# Fitting an antibody to a bacterial glutaredoxin domain

An antibody approaching this site on a bacterial glutaredoxin domain-containing protein faces a mixed surface: a helix bearing threonines and hydrophobic side chains, with acidic residues on and around it. Covering nonpolar groups is generally favourable, but any polar group stripped of water needs a new partner. All structures and binding outcomes here are computer predictions, not measurements.

Target sequence: MGIVKIFYKDDCPMCPMAKQLKDHLREKNVAVDDFNVGTTEGLAEATFYRVMALPTILVEDEAENSLGEWRGNVPHIDEVLSAVHSA

Starting antibody Fv: VH: QVQLQQSGPRLVRPSQTLSLTCAISGDSITNGVAVWSWIRQSPSRGLEWLGRTLVAAERKDDYAVSVKSRITVNPDTSRNQFTLQLNSVTPEDTALYYCARESPTRTRSRLITEYWGQGTLVTVSS VL: QSALTQPASVSGSPGQSITISCTGTSSDIGYRNYVSWYQQHPDKAPKVLLYEVSKRLSGVSSRFSGSKSGNTASLTISGLQAEDQADYHCSSTDSNGNTVFGGGTKLTVL

Here is the predicted structure of the unmutated complex.
């Protein structure tokens, strides 16, 4: 089962949509890690994944293989669920 | 293999500035994902995180509240090293000082302090 | 004063299990599930044992286990061995994103 990573910052116009997606995924018991790129930890993580646009949503398996990614946009939850369950 | 080699004085007078250097081998201070930290240890306070620097798309620094007014952690990218500067020291700053590398784990992307320098015991005394 | 409270010392005999507690607040231990444990032998730098409450770093014995309930994390060492005699430190990330440590616990193997 895949793990969702969501990258955001404060004052990001599309990031409220990513927050809604996070909340809905967590209601469905999907593991979601969120990273504020304005923090040291969040920036380090964003740099590791070459995050260049916000919001960014990544789905990985436990071996960190990519199962899906959306950079600079917020996908419909069904796309994310499909990626999460493809593991 | 990542290695951290510390250097700096072992005796500093009260009111002076404590300066320590940490030289990095096996990694680059500018890799953008590792966070470079200073931590000290004393019998009275145990381990005490002091501050850190990240050199990525931008520079981020964080400092412990207890020393925030007196501390600077500076990267030196040309020498692949970083320094601790702690101003206006008192005998309470006597401690064993460590530099360290905080790295994300492979999964869950959380910083852990995996690599440590050898330690420098600094005495602040008249 | 350390941000996280650990007992100053614990002791056990070879083969026994011991548990070291680490108590913080809702702003650190209770804020996130990111608790780490470090082992430190005399004259050596600390070494990571556990991260994310209970995950062992590669190469760490399964005798070391961790848990958390509310604002208290615990490290348990089973099958105690002489080489386990060391100082043990807990750490967490507080609500400001800063690293905080416990005061450390000296483990004596009798």
């Amino acid at each position: 089962m895949g793990i969702v990573k969501i990258f955001y910052k404060d004052d990001c116009p599309m990031c409220p949509m990513a927050k809604q997606l996070k909340d809905h995924l967590r209601e469905k018991n999907v593991a979601v890690d969120d990273f504020n790129v304005g923090t040291t930890e969040g920036l380090a993580e964003a740099t590791f994944y070459r995050v260049m646009a916000l919001p960014t949503i990544l789905v990985e398996d436990e071996a960190e293989n990519s199962l899906g990614e959306w950079r600079g946009n917020v996908p419909h939850i069904d796309e994310v669920l499909s990626a999460v369950h493809s593991a | 293999q990542v290695q951290l080699q510390q250097s700096g004085p072992r005796l500093v007078r009260p009111s002076q500035t404590l300066s320590l250097t940490c030289a990095i081998s096996g990694d680059s201070i500018t890799n953008g994902v590792a966070v470079w930290s200073w931590i000290r240890q004393s019998p009275s306070r145990g381990l005490e995180w002091l501050g850190r620097t990240l050199v990525a798309a931008e520079r981020k620094d964080d400092y412990a509240v207890s020393v925030k007014s007196r501390i600077t952690v500076n990267p030196d990218t040309s020498r692949n090293q970083f320094t601790l500067q702690l101003n206006s020291v008192t005998p309470e700053d006597t401690a064993l000082y460590y530099c360290a590398r905080e790295s994300p784990t492979r999964t869950r992307s959380r910083l852990i302090t995996e690599y440590w320098g050898q330690g420098t015991l600094v005495t602040v005394s008249s | 004063q350390s941000a996280l409270t650990q007992p100053a010392s614990v002791s056990g005999s070879p083969g026994q299990s011991i548990t070291i507690s680490c108590t913080g607040t809702s702003s650190d231990i209770g804020y996130r599930n990111y608790v780490s444990w470090y082992q430190q032998h005399p004259d050596k730098a600390p070494k990571v044992l556990l991260y994310e409450v209970s995950k062992r770093l590669s190469g760490v014995s399964s005798r070391f286990s961790g848990s958390k309930s509310g604002n208290t994390a615990s490290l348990t060492i089973s099958g105690l061995q002489a080489e386990d005699q060391a100082d043990y430190h807990c750490s967490s990330t507080d609500s400001n994103g800063n690293t905080v440590f416990g005061g450390g616990t000296k483990l004596t193997v009798l």

HC and LC mark the antibody's heavy and light chains, and residues without either label belong to the target. Numbering is sequential along each chain.

Initially, HC Val33 rests against Thr47 and Phe48, while HC Leu54 covers Thr40, Leu43 and Ala44. Each variant is built from and compared with the reference, the best design so far.

## Variant 1

Q: Do HC Ser109Asp and HC Arg110Tyr make a better or a worse predicted binder?

A: A worse one, so neither is kept. In the reference, these CDR-H3 residues graze Glu45 and Glu41, respectively. The variant cannot be placed reliably. Adding an acid and removing a base near glutamates may cause repulsion.

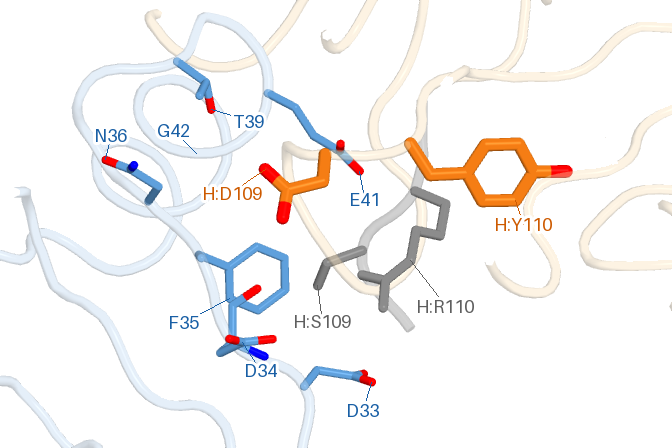
HC Ser109Asp and HC Arg110Tyr overlaid on the reference pose near Asp33, Phe35 and Glu41, with old side chains gray, new ones orange and target residues blue. Only one of the repeated predictions is pictured each time, with dashes for its possible hydrogen bonds; some don't hold up in repeat predictions, and the text doesn't count them.

## Variant 2

Q: Would HC Arg106Lys and HC Leu111Val tighten or loosen the modelled grip on the target?

A: Neither, likely, and the reference stays. Lysine preserves the positive charge and the glancing contact with Glu64. The shorter valine loses only a marginal contact with Glu41, which apparently contributes little.

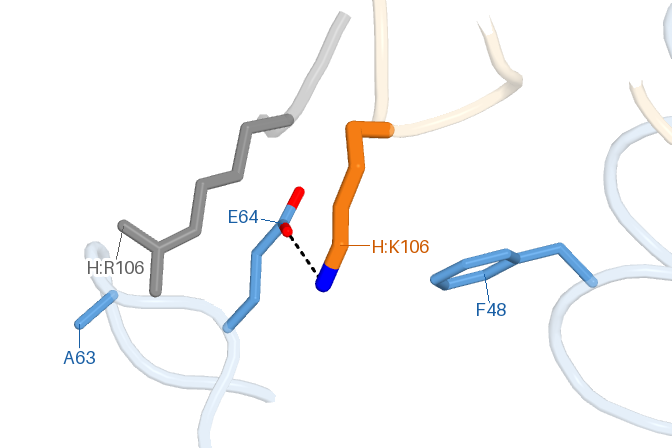
HC Arg106Lys with Phe48, Ala63 and Glu64.

## Variant 3

Q: State whether HC Glu58Phe with HC Arg106His is favourable or unfavourable for predicted binding.

A: Unfavourable, and both are dropped. The original residues only skim Leu43 and Glu64, respectively, and the variant has no dependable pose. Such faint contacts do not explain the loss.

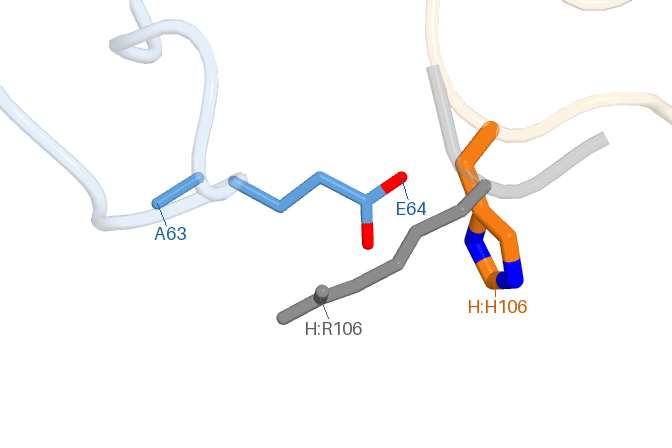
HC Arg106His with Ala63 and Glu64.

## Variant 4

Q: Is a better or a worse binder expected from HC Lys60Asn and HC Ser109Asn?

A: A much worse one, leaving the reference unchanged. HC Lys60 in CDR-H2 hydrogen-bonds to the Gly38 backbone and lies against Thr40 and Leu43, whereas HC Ser109 hardly reaches Glu45. No clear pose emerges. Asparagine may be too short to replace the lysine, though neither mutation is tested alone.

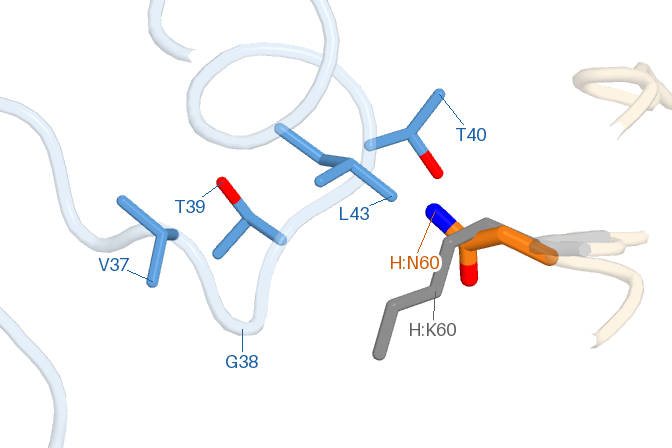
HC Lys60Asn overlaid on the reference pose near Gly38, Thr40 and Leu43.

## Variant 5

Q: Would HC Arg52Ser and HC Arg106Lys tighten or loosen the predicted grip?

A: Loosen it greatly, so both are discarded. Beforehand, HC Arg52 presses against Thr40 and HC Arg106 brushes Glu64; afterwards, the placement is uncertain. Because variant 2 tolerates HC Arg106Lys, the likelier cause is the small serine leaving a gap over Thr40.

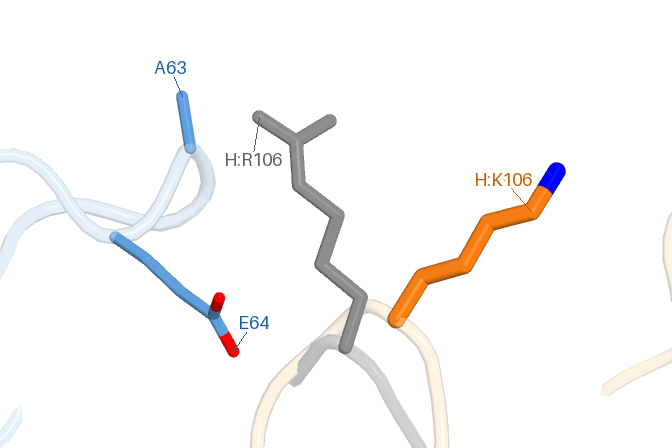
HC Arg106Lys overlaid on the reference pose near Ala63 and Glu64.

## Variant 6

Q: State whether HC Arg106Tyr with HC Ser109Lys is favourable or unfavourable for computed binding.

A: Neither; it looks neutral, and the reference stands. Tyrosine grazes Glu64 as arginine does, while lysine gives up serine's faint contact with Glu45 and finds no lasting partner. Both positions seem peripheral.

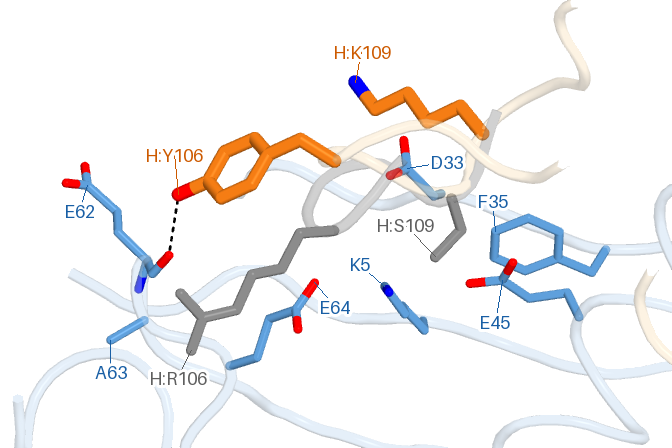
HC Arg106Tyr and HC Ser109Lys with Asp33, Glu45 and Glu64.

## Variant 7

Q: Do HC Leu54Val and HC Arg108Lys yield a better or a worse predicted binder?

A: A worse one, and neither carries forward. HC Leu54 spans Thr40, Leu43 and Ala44, while HC Arg108 just reaches Ile3. The new contacts cannot be assigned reliably. Valine probably covers the helix less fully, but the lysine may also contribute.

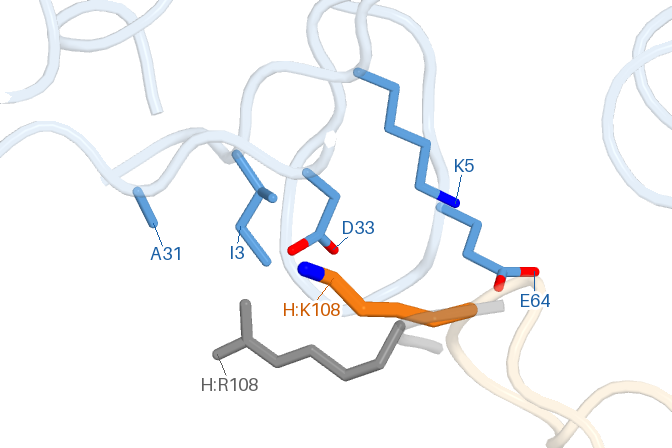
HC Arg108Lys overlaid on the reference pose near Ile3, Lys5 and Glu64.

## Variant 8

Q: Would HC Arg106Leu and HC Ser109Asp tighten or loosen the modelled hold?

A: Loosen it sharply, so the reference remains. Light contacts with Glu64 and Glu45 give way to an uncertain pose. As in variant 1, CDR-H3 loses an arginine and gains an aspartate, suggesting that a more negative loop suits this acidic surface poorly.

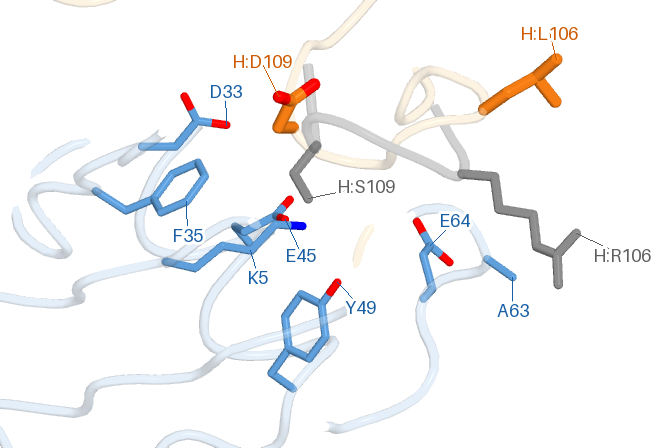
HC Arg106Leu and HC Ser109Asp with Asp33, Glu45 and Glu64.

## Variant 9

Q: State whether HC Pro104Arg with HC Thr107His is favourable or unfavourable for predicted binding.

A: Favourable, and both enter the reference. Where proline has no stable contact, HC Arg104 forms salt bridges with Glu45 and Glu64 and lies against Phe48, although it approaches the similarly charged Lys5. HC His107 only brushes Glu64, losing threonine's packing and backbone hydrogen bond there.

Elsewhere, HC Arg52 and HC Asp62 gain hydrogen bonds to Thr40, while HC Lys60 loses its bond to Gly38. The new arginine plausibly drives the gain, but its effect is not isolated.

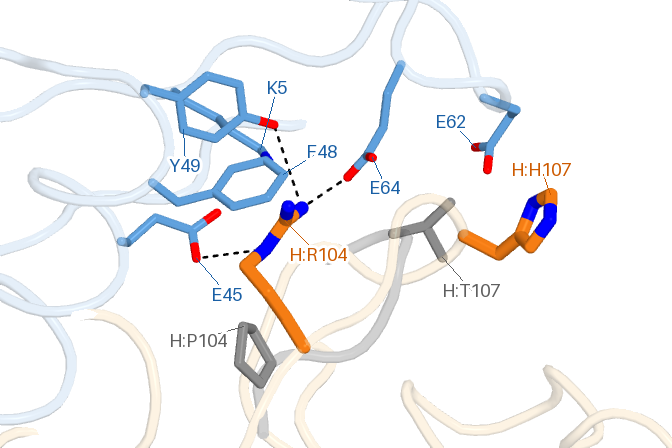
HC Pro104Arg and HC Thr107His with Lys5, Glu45, Phe48 and Glu64.

## Variant 10

Q: Should HC Gly32Asn and LC Gly97Ser give a better or a worse predicted binder?

A: A better one, which becomes the reference. HC Asn32 rests against Thr47, replacing glycine's backbone hydrogen bond. In CDR-L3, where glycine has no lasting contact, LC Ser97 meets Thr39 and hydrogen-bonds to Glu41, a natural partner for a hydroxyl.

HC Arg108 also gains a salt bridge with Glu60 and a hydrogen bond to the Glu64 backbone. HC Arg104 loses both its Glu64 bridge and its proximity to Lys5, and HC Arg52 loses its hydrogen bond to Thr40. The benefit may come from either mutation or this wider rearrangement.

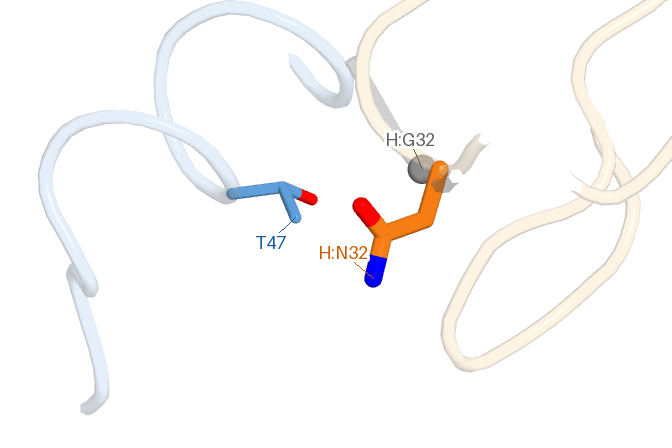
HC Gly32Asn with Thr47.

## Variant 11

Q: Would HC Arg104Ser and LC Tyr31Met tighten or loosen the computed grip?

A: Loosen it greatly; neither is retained. Serine cannot reproduce arginine's bridge to Glu45 or its reach across Phe48. Methionine lacks the hydroxyl with which LC Tyr31 can bond to Lys22 and Asp34. No trustworthy pose results, and either loss could be responsible.

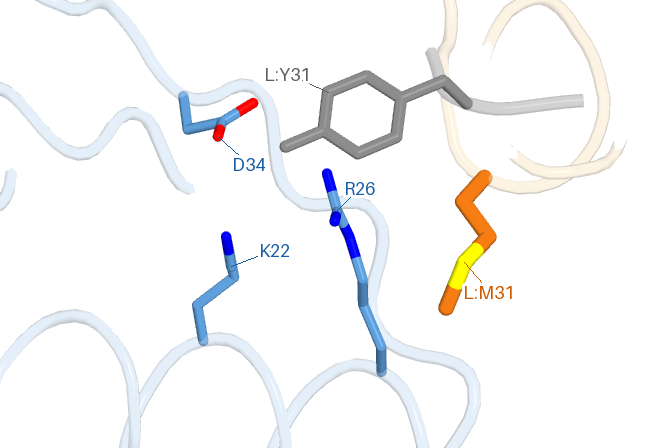
LC Tyr31Met with Lys22, Arg26 and Asp34.

## Variant 12

Q: State whether HC Arg108Phe with LC Ser97Tyr is favourable or unfavourable for modelled binding.

A: Strongly unfavourable, so the reference holds. Phenylalanine merely skims Glu64, losing arginine's hydrogen bond there, its Glu60 bridge and its Phe48 packing. LC Tyr97 gives up Glu41 but hydrogen-bonds to Tyr8 and the backbones of Asp34 and Asn36. These new bonds apparently fail to offset the losses.

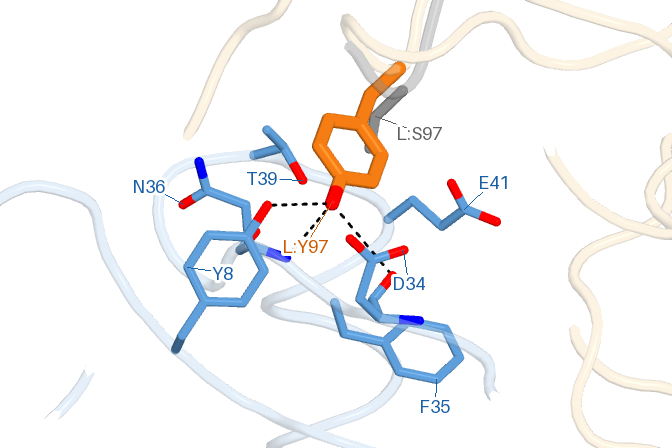
LC Ser97Tyr with Tyr8, Asp34, Asn36 and Glu41.

## Variant 13

Q: Do HC Asn32His and HC Arg108His make a better or a worse predicted binder?

A: A far worse one, and both are dropped. HC His32 only grazes Ala44 and Thr47, where asparagine sits against the threonine. HC His108 makes a backbone hydrogen bond to Glu64 but loses Glu60 and Phe48, perhaps because histidine is shorter and mostly uncharged. HC Arg104 regains its Glu64 bridge, yet again lies near Lys5.

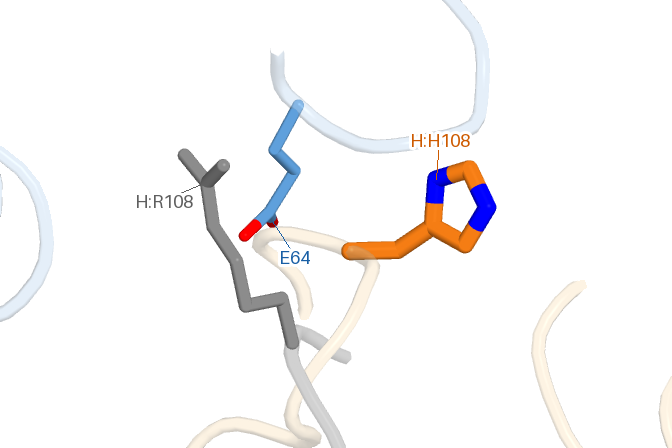
HC Arg108His beside Glu64, with the reference overlaid on the variant's pose.

## Variant 14

Q: Would HC Val33Ser and HC Arg104Gly tighten or loosen the predicted hold?

A: Loosen it severely, leaving the reference in place. Both original residues lean on Phe48, with HC Val33 also covering Thr47 and HC Arg104 pairing with Glu45. The new pose is unresolved, but smaller residues probably expose the aromatic ring, and glycine cannot supply the salt bridge.

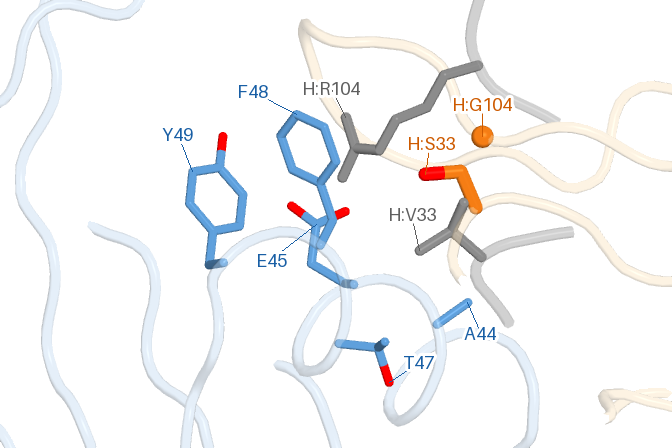
HC Val33Ser and HC Arg104Gly with Glu45, Thr47 and Phe48.

## Variant 15

Q: State whether HC Ala56Gly with HC Arg104Ala is favourable or unfavourable for computed binding.

A: Strongly unfavourable, and neither is adopted. The mutations remove a methyl group beside Leu43 and the arginine that engages Glu45 and Phe48, leaving no reliable pose. Every replacement of HC Arg104 accompanies a large loss, suggesting that it matters, although each comes with another mutation.

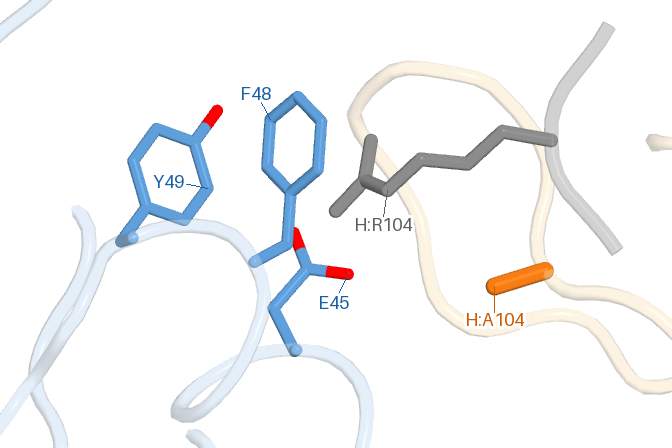
HC Arg104Ala with Glu45, Phe48 and Tyr49.

## What this target wants

The best design is variant 10, carrying HC Gly32Asn, HC Pro104Arg, HC Thr107His and LC Gly97Ser. Its predicted binding is far better than the starting antibody's, with moderate confidence in the interface.

Final sequence: VH: QVQLQQSGPRLVRPSQTLSLTCAISGDSITNNVAVWSWIRQSPSRGLEWLGRTLVAAERKDDYAVSVKSRITVNPDTSRNQFTLQLNSVTPEDTALYYCARESRTRHRSRLITEYWGQGTLVTVSS VL: QSALTQPASVSGSPGQSITISCTGTSSDIGYRNYVSWYQQHPDKAPKVLLYEVSKRLSGVSSRFSGSKSGNTASLTISGLQAEDQADYHCSSTDSNSNTVFGGGTKLTVL

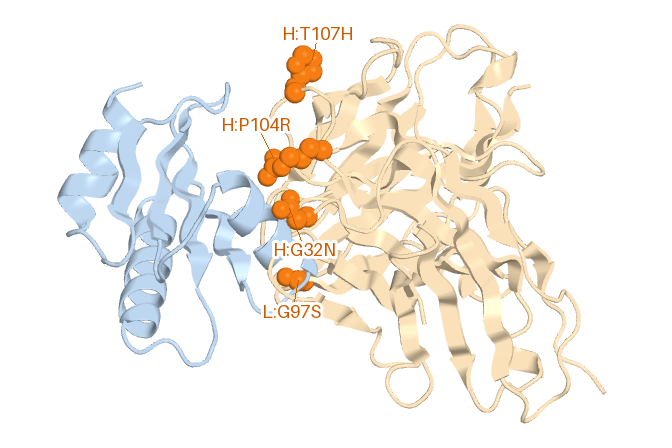
The final complex, with the target pale blue, the antibody pale orange and side chains that differ from the start as orange spheres.

The predictions favour nonpolar cover for the helix, with HC Val33 on Thr47 and Phe48, and HC Leu54 and HC Ala56 around Leu43. The long side chains of HC Arg52 and HC Lys60 lie against Thr40, which hydrogen-bonds to HC Asp62.

Around this core, they favour long, positive side chains. HC Arg104 and HC Arg108 pair with Glu45 and Glu60 while covering Phe48, and HC Arg110 and LC Arg32 pair with Asp33 and Glu41. Hydroxyl-bearing residues add hydrogen bonds, LC Tyr31 to Lys22 and Asp34, and the small LC Ser97 to Glu41.

HC position 106 appears to tolerate lysine or tyrosine. The predictions argue against making CDR-H3 more negative, shortening the side chains that cover the helix, or replacing HC Arg104 or HC Arg108, though all these lessons are inferred from paired mutations.